# Nanobody variants against a Planococcaceae cytotoxin

The starting design is a 117-residue nanobody that sits across loops and strands of a cytotoxin from Planococcaceae.

Target sequence: MFELEITNKFKKSYKKFHKNEQKAVSEALKLLATAPPFQPSLRTKRIEGTKSTFEATPNINIRISWEYSQTAEQTLILRNCGHHHDLLRNP

Starting nanobody: QWQLVESGGGLVQAGGSLRLSCTASGFTVSNKFMGWYRQTAGNEREWVAFIYTGSKIFYADSVKGRFTISRDNAKNTVYLQMNSLKPEDTAVYYCAAFDPDSSDISWGQGTPVTVSS

Modelled complex:
């Protein structure tokens, strides 16, 4: 299992979602913690224009941006979440 | 087209070692997620280890300290060194490649490993 480090930016964006959207994000985070690059349902992808920021796709409307921690062992940093276009503008 | 060919599996006694190899063709391993999975009969494939660019190397808890993943870019090959093998390590081992820019994933055909007690 990977540990998840939740940033203040992620927390702020998460709180803006409706309850059903928060549930979709929370379920996606459980999958993300198991082995991120090999979860087909999350459609993991490197965010264009970044070296090491990745997106996960809880559903067609929502994106999560994340990266591997450079300091904490086997830890993912949750950078942001948002609706599709909004996330890609501020990953 | 992308192809992955595993080799190095076999029968080994508990406490022994094996080195698995996975050679890629049709793409380069250096900028992909490269990983090893294993599968026992009636179960889903379970993650063992993967490597990405730089020093991003990760292991499942059950193999940490015993297995080592590595990459030889000149040979376009990824290795899994398996030490201190246990009967519980008995499985078919699959190499996997994931391209984070296209979200494409490829699997090898698998190499069986049997660890006798």
């Amino acid at each position: 299992m990977f540990e998840l480090e939740i940033t203040n930016k992620f927390k702020k964006s998460y709180k803006k979602f409706h309850k059903n959207e928060q549930k979709a994000v929370s379920e996606a985070l459980k999958l993300l913690a198991t082995a991120p690059p090999f979860q087909p349902s999350l459609r993991t992808k490197r965010i264009e224009g970044t070296k090491s920021t990745f997106e996960a796709t809880p559903n067609i409307n929502i994106r999560i941006s994340w990266e591997y921690s450079q300091t904490a062992e086997q830890t993912l940093i949750l950078r942001n979440c948002g609706h599709h276009h909004d996330l890609l503008r501020n990953p | 087209q992308w192809q992955l060919v595993e080799s190095g599996g076999g029968l080994v006694q508990a406490g022994g070692s094996l080195r698995l190899s996975c050679t890629a063709s049709g793409f380069t391993v250096s900028n992909k997620f490269m990983g090893w999975y294993r599968q026992t009969a009636g179960n889903e494939r379970e993650w063992v280890a993967f490597i990405y660019t730089g020093s991003k190397i990760f292991y499942a808890d059950s193999v940490k300290g015993r297995f080592t993943i590595s990459r030889d870019n000149a040979k376009n090959t990824v290795y899994l060194q398996m030490n201190s093998l246990k009967p519980e390590d008995t499985a078919v081992y699959y190499c996997a490649a994931f391209d984070p820019d296209s979200s494409d994933i490829s699997w090898g055909q698998g190499t069986p490993v049997t660890v006798s007690s």

Numbering is sequential along each chain and follows no antibody scheme. All structures and outcomes here are computed predictions, with nothing measured by experiment.

The binder's F33 (CDR1), F50, Y52 and F58 (CDR2), and F98 (CDR3) cover a largely aromatic patch formed by target F2, P37, F38, F54 and Y68, joined by framework Y37 and W47. Binder D101 forms a salt bridge with target R46, and binder K64 with target E73. Each step modifies the baseline, the best design so far.

## Step 1

Q: In CDR2, F50 touches target F2, P37, F38 and Y68, while F58 touches target F2, Y68 and Q74. What follows from F to L at position 50 and F to I at position 58?

A: The variant is predicted to bind worse and has no reliable pose. Smaller, branched side chains may cover the target's rings poorly, though neither change is isolated.

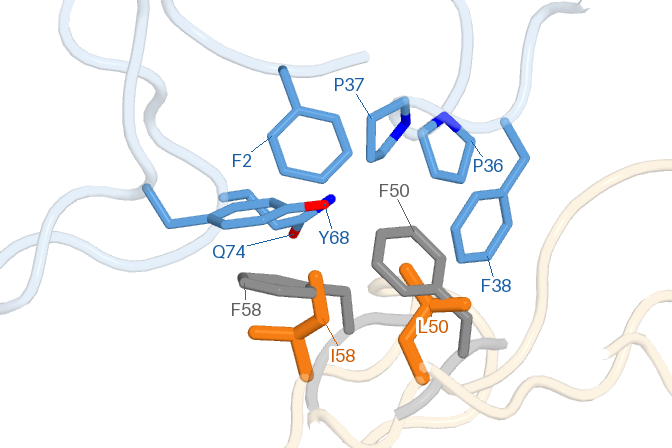
F to L at position 50 and F to I at position 58, with old side chains gray, new ones orange, and target residues including F2, F38 and Y68 blue. Each close-up shows one of several predicted models, with close polar atoms joined by dashes; the text counts only contacts that most of the models share.

## Step 2

Q: Binder F33 contacts target P37, F38, F54 and Y68; I105 in CDR3 grazes target F38. What about F to L at position 33 with I to F at position 105?

A: The pair scores below the baseline. F105 rests against target F38, but L33 retains only target P37, a loss that probably outweighs the gain.

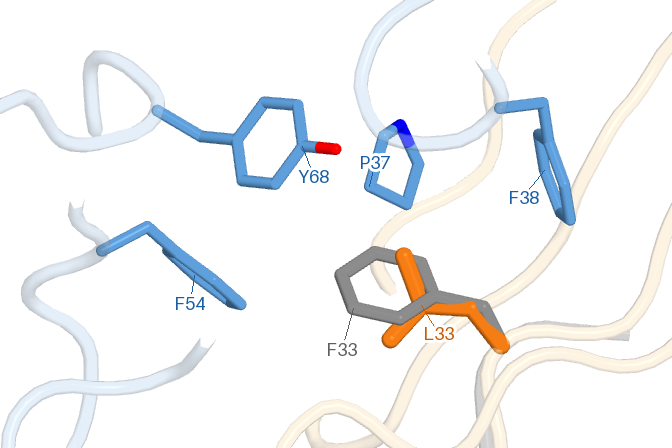
F to L at position 33, with target P37, F38, F54 and Y68.

## Step 3

Q: F33 spans the aromatic patch, while P100 in CDR3 touches target F54 and shares a backbone hydrogen bond with target R46. How do F to I at position 33 and P to R at position 100 fare?

A: The modelled interaction gets much weaker, and the pose is uncertain. Lost ring packing or a positive charge near target R46 could be responsible.

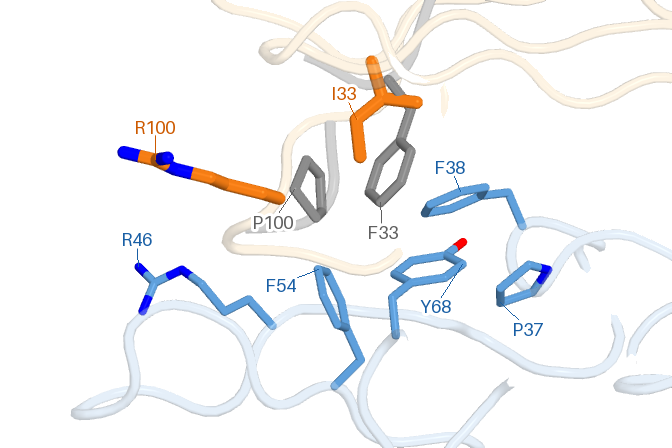
F to I at position 33 and P to R at position 100, near target F38, R46 and F54.

## Step 4

Q: Binder F58 lies against target F2, Y68 and Q74. What does F to N at position 58 do?

A: It is predicted to be severely damaging, leaving no dependable pose. A small polar amide probably cannot replace the ring's packing surface.

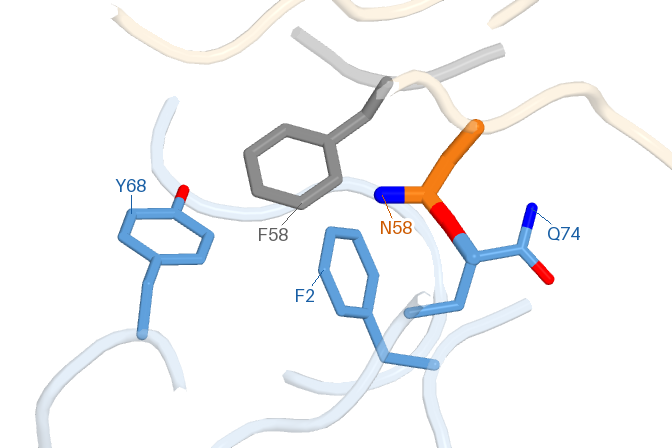
F to N at position 58, with target F2, Y68 and Q74.

## Step 5

Q: Binder F50 meets target F2, P37, F38 and Y68. What about F to M at position 50?

A: The change is predicted to be tolerated, without advantage, so it is not kept. M50 loses target F2 but holds the rest, suggesting that a flexible hydrophobic chain suffices. Elsewhere, binder P100 and S103 gain packing against target R46 and R43 respectively, while K56 leaves target Y68.

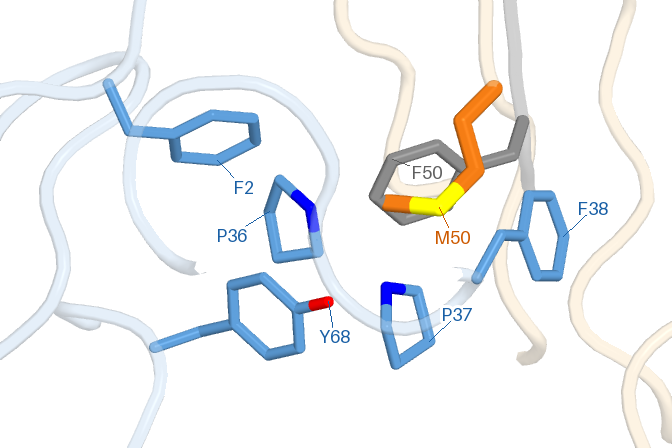
F to M at position 50, near target F2, P37, F38 and Y68.

## Step 6

Q: D101 in CDR3 pairs with target R46. What follows from D to Y at position 101?

A: Predicted binding worsens, and the binder cannot be placed with confidence. The likely cost is the salt bridge, which neutral tyrosine cannot make.

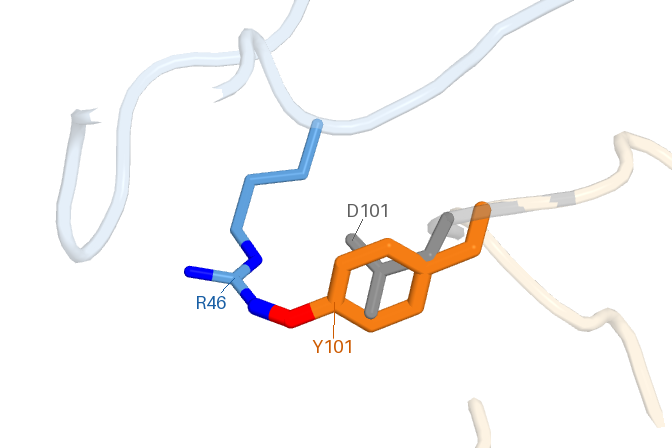
D to Y at position 101, with target R46.

## Step 7

Q: In CDR3, A96 touches target F38, and P100 meets target R46 and F54. How do A to F at position 96 and P to I at position 100 fare?

A: They are predicted to destabilize the complex greatly, and no clear pose emerges. Phenylalanine may crowd target F38, or losing proline may loosen the loop.

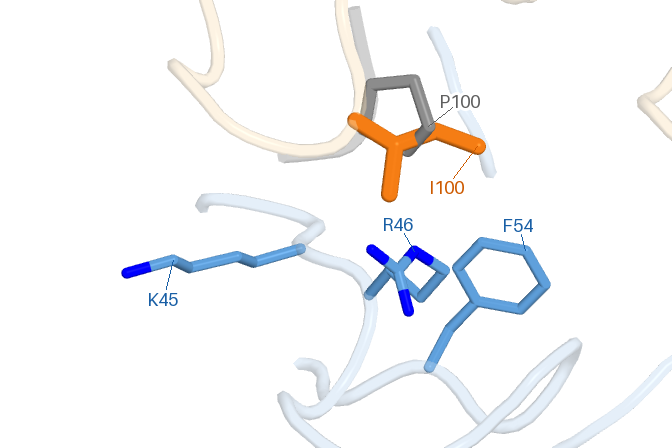
P to I at position 100, overlaid on the baseline pose with target K45, R46 and F54.

## Step 8

Q: Y59 in CDR2 makes a backbone hydrogen bond to target Q74, and D101 pairs with target R46. What about Y to N at position 59 with D to E at position 101?

A: The variant scores level with the baseline, which stays. Both interactions survive, plausibly because one uses the backbone and the other retains its acid. Binder Y52 replaces K56 as a contact of target Y68.

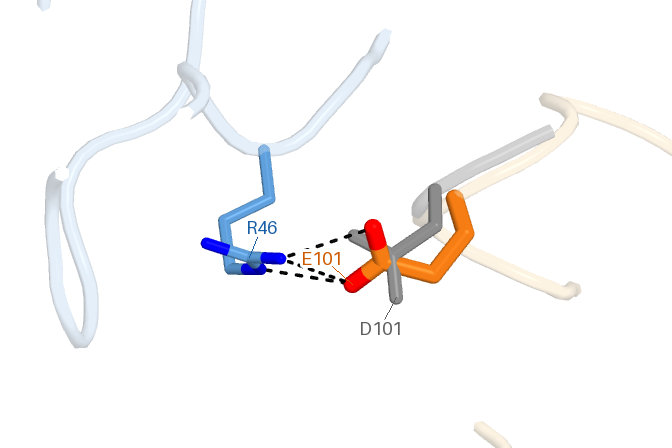
D to E at position 101, with target R46.

## Step 9

Q: Binder Y59 bonds to target Q74, and F98 touches target P37, F38 and T44. What do Y to F at position 59 and F to W at position 98 do?

A: Predicted binding is about the same, and neither is kept. F59 preserves the backbone bond, and W98 additionally reaches target K45 and F54. However, F33 loses target F38 and S103 loses its bond to target T44, perhaps cancelling the gain.

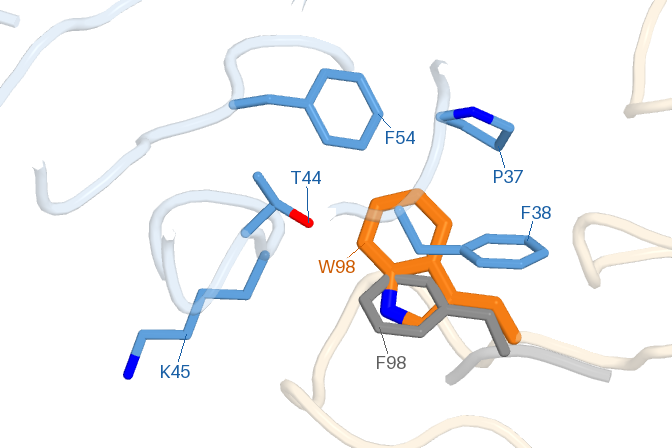
F to W at position 98, with target P37, F38, T44, K45 and F54.

## Step 10

Q: S103 in CDR3 hydrogen-bonds to the backbone of target T44. How does S to W at position 103 fare?

A: It scores far below the baseline, without a trustworthy pose. Tryptophan removes the hydroxyl and is probably too bulky so near the target's backbone.

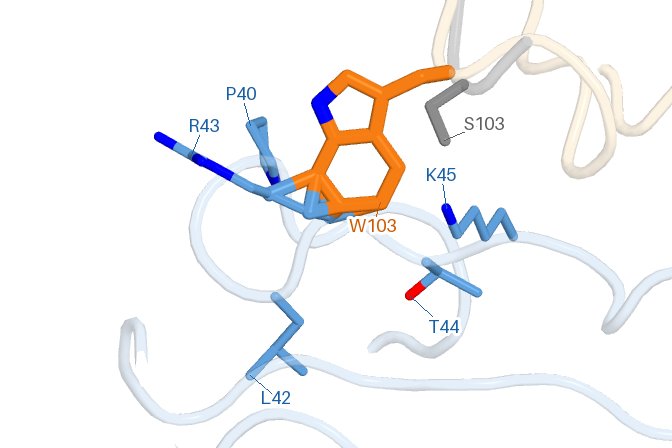
S to W at position 103, near target R43, T44 and K45.

## Step 11

Q: Binder F58 contacts target F2, Y68 and Q74. What follows from F to Q at position 58?

A: The modelled interaction weakens sharply and the placement is unresolved. As with asparagine, an amide seems a poor partner for the target's rings, despite the longer reach.

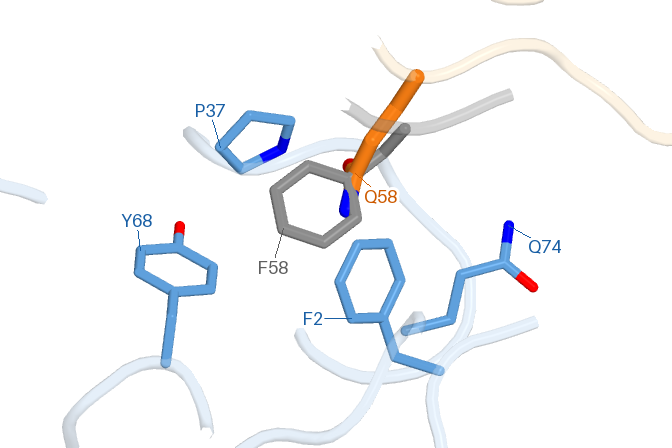
F to Q at position 58, near target F2, Y68 and Q74.

## Step 12

Q: K56 and F58 in CDR2 both lean on target Y68. What about K to S at position 56 with F to E at position 58?

A: This variant is predicted to bind far worse and lacks a settled pose. Given steps 4 and 11, losing the ring could be explanation enough; the serine's share is unknown.

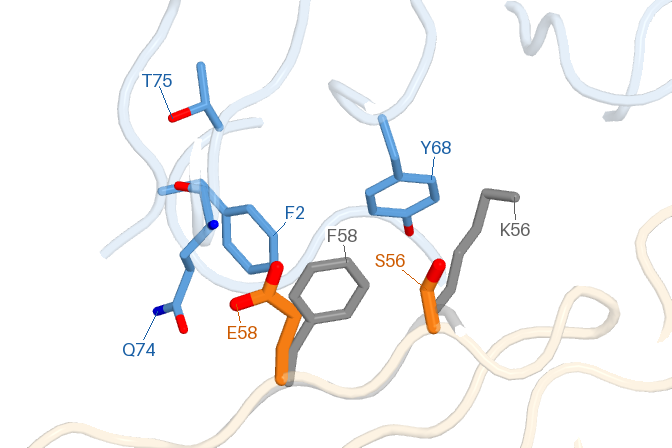
K to S at position 56 and F to E at position 58, overlaid on the baseline pose near target F2, Y68 and Q74.

## Step 13

Q: Binder F98 covers target P37, F38 and T44, and D101 pairs with target R46. What do F to I at position 98 and D to W at position 101 do?

A: Together they are predicted to be highly damaging, with no reliable pose. Reduced packing and the missing negative charge may both contribute.

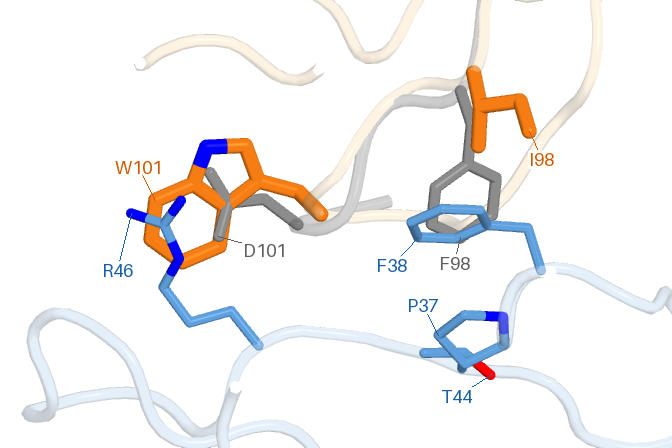
F to I at position 98 and D to W at position 101, with target P37, F38, T44 and R46.

## Step 14

Q: S102 in CDR3 has no consistent contact with the target. How does S to T at position 102 fare?

A: It is predicted to be advantageous and joins the baseline. T102 also lacks a steady contact, but target R46 gains a hydrogen bond from binder Y52 and packing from P100. The branched threonine may act by shaping the loop.

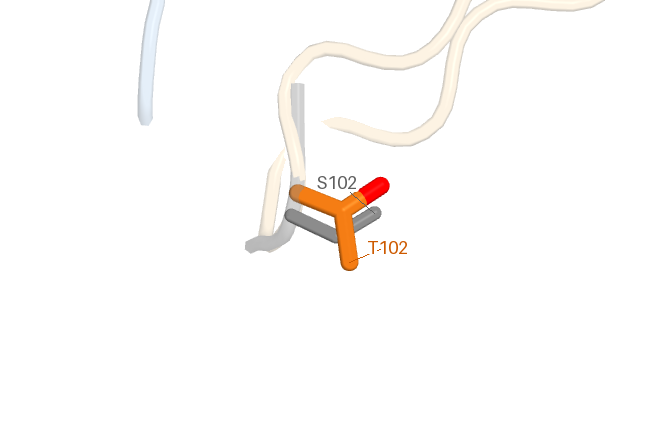
S to T at position 102, with no target residue near enough to draw.

## Step 15

Q: Binder K56 touches target Y68, and F58 touches target F2, Y68 and Q74. What about K to I at position 56 with F to Y at position 58?

A: The modelled interaction gets stronger, and both are carried forward. Each keeps its partners. Target Q74 now hydrogen-bonds to binder K64 instead of Y59, and the contacts gained in step 14 disappear. Isoleucine may suit target Y68 better, while tyrosine keeps the ring and adds a hydroxyl, but their effects cannot be separated.

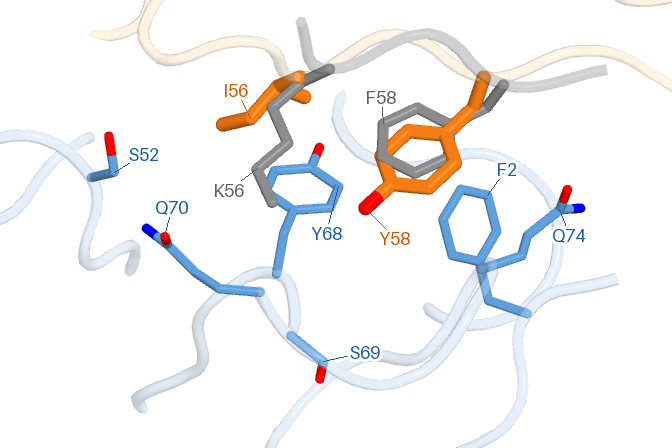
K to I at position 56 and F to Y at position 58, near target F2, Y68 and Q74.

## Step 16

Q: Binder G54 in CDR2 makes no lasting contact, and D101 pairs with target R46. What follows from G to E at position 54 and D to E at position 101?

A: The pair is predicted to stabilize the complex and enters the baseline. E101 keeps the salt bridge, binder E54 finds no steady partner, and F50 gains target A35. These contacts do not clearly explain the improvement.

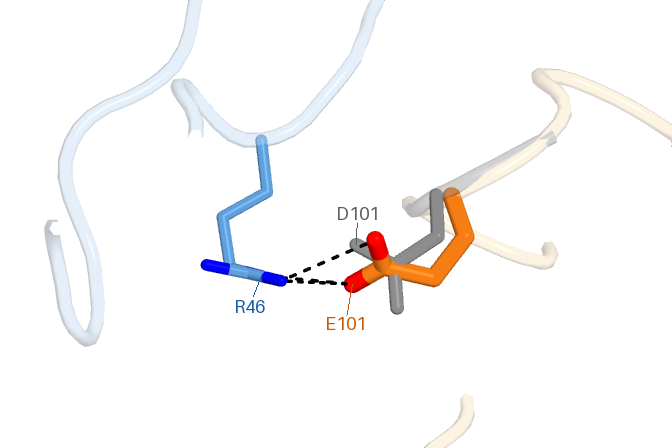
D to E at position 101, with target R46.

## Step 17

Q: Binder F33 meets target P37, F38, F54 and Y68, and Y58 meets target F2, Y68 and Q74. How do F to Y at position 33 and Y to H at position 58 fare?

A: They score far below the baseline, and the pose becomes doubtful. A hydroxyl may fit badly within the hydrophobic patch, or the smaller, more polar histidine may pack poorly.

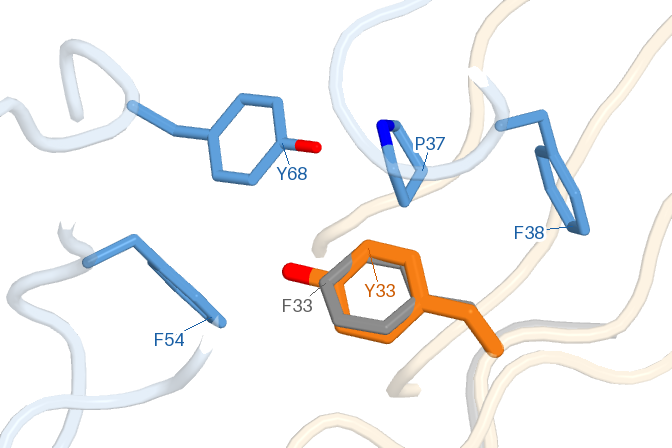
F to Y at position 33, with target P37, F38, F54 and Y68.

## Step 18

Q: Binder Y52 rests on target F54, and Y58 on target F2, Y68 and Q74. What do Y to D at position 52 and Y to W at position 58 do?

A: Predicted binding is much worse. D52 has no steady contact, and W58 retains only target Y68, which I56 no longer touches. New framework contacts with target A35 and Q74 apparently cannot offset the lost packing.

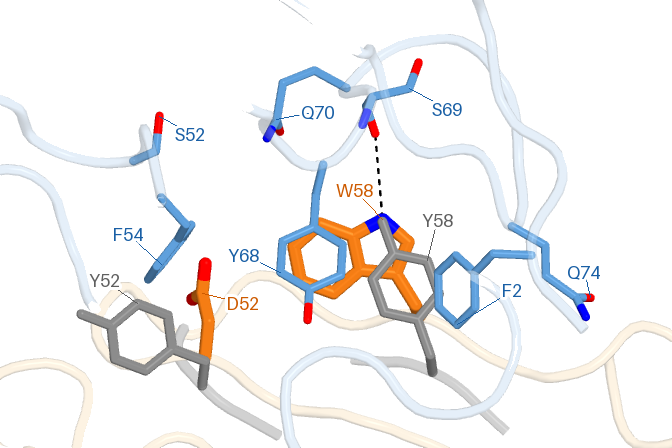
Y to D at position 52 and Y to W at position 58, near target F2, F54, Y68 and Q74.

## Step 19

Q: Binder Y58 contacts target F2, Y68 and Q74, while Y59 only brushes target Q74. What about Y to S at position 58 with Y to N at position 59?

A: The modelled interaction gets weaker. S58 reaches only target F2, and N59 remains marginal. Since N59 is tolerated in step 8, the missing ring at position 58 is the likelier cause.

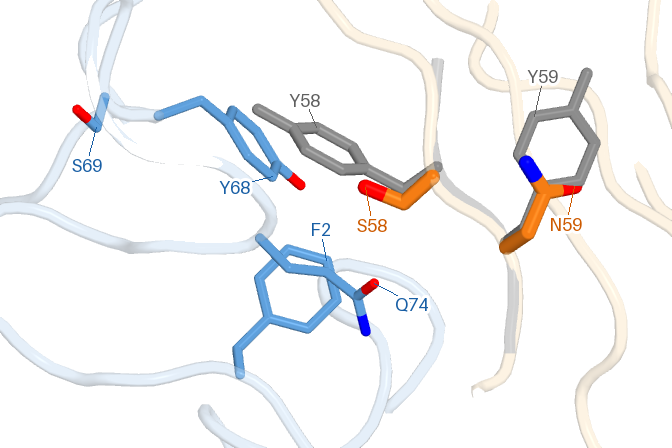
Y to S at position 58 and Y to N at position 59, near target F2, Y68 and Q74.

## What this target wants from a binder

The best design is that of step 16, which carries E54, I56, Y58, E101 and T102 and is predicted to bind far better than the start.

Final sequence: QWQLVESGGGLVQAGGSLRLSCTASGFTVSNKFMGWYRQTAGNEREWVAFIYTESIIYYADSVKGRFTISRDNAKNTVYLQMNSLKPEDTAVYYCAAFDPETSDISWGQGTPVTVSS

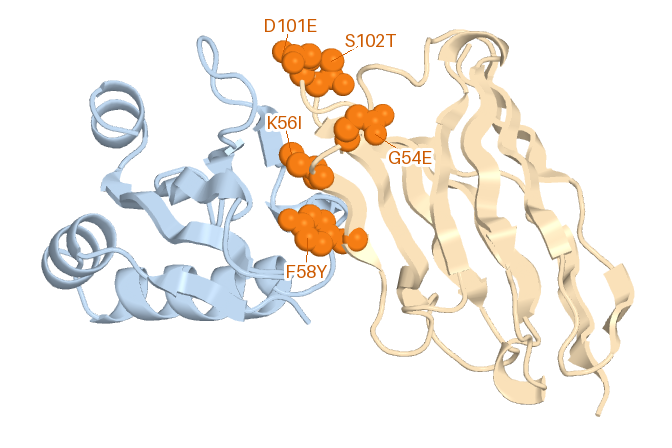
The final complex, with the target pale blue, the binder pale orange and side chains that differ from the start as orange spheres.

The predictions favor broad hydrophobic cover of target F2, P37, F38, F54 and Y68, supplied by binder F33, Y52, F98 and phenylalanine or methionine at position 50. Position 58 prefers a six-membered aromatic ring, with tyrosine alongside I56 scoring best.

Around that patch, they favor an acid at position 101 for target R46, with P100 and a small S103 bonding to the target's backbone, while K64 retains its salt bridge to target E73. Threonine at position 102 appears to help indirectly.

They disfavor small or polar nonaromatic residues at position 58, tryptophan at 103 and loss of the charge at 101. Paired changes also caution against replacing binder F33, Y52 or P100, or enlarging A96.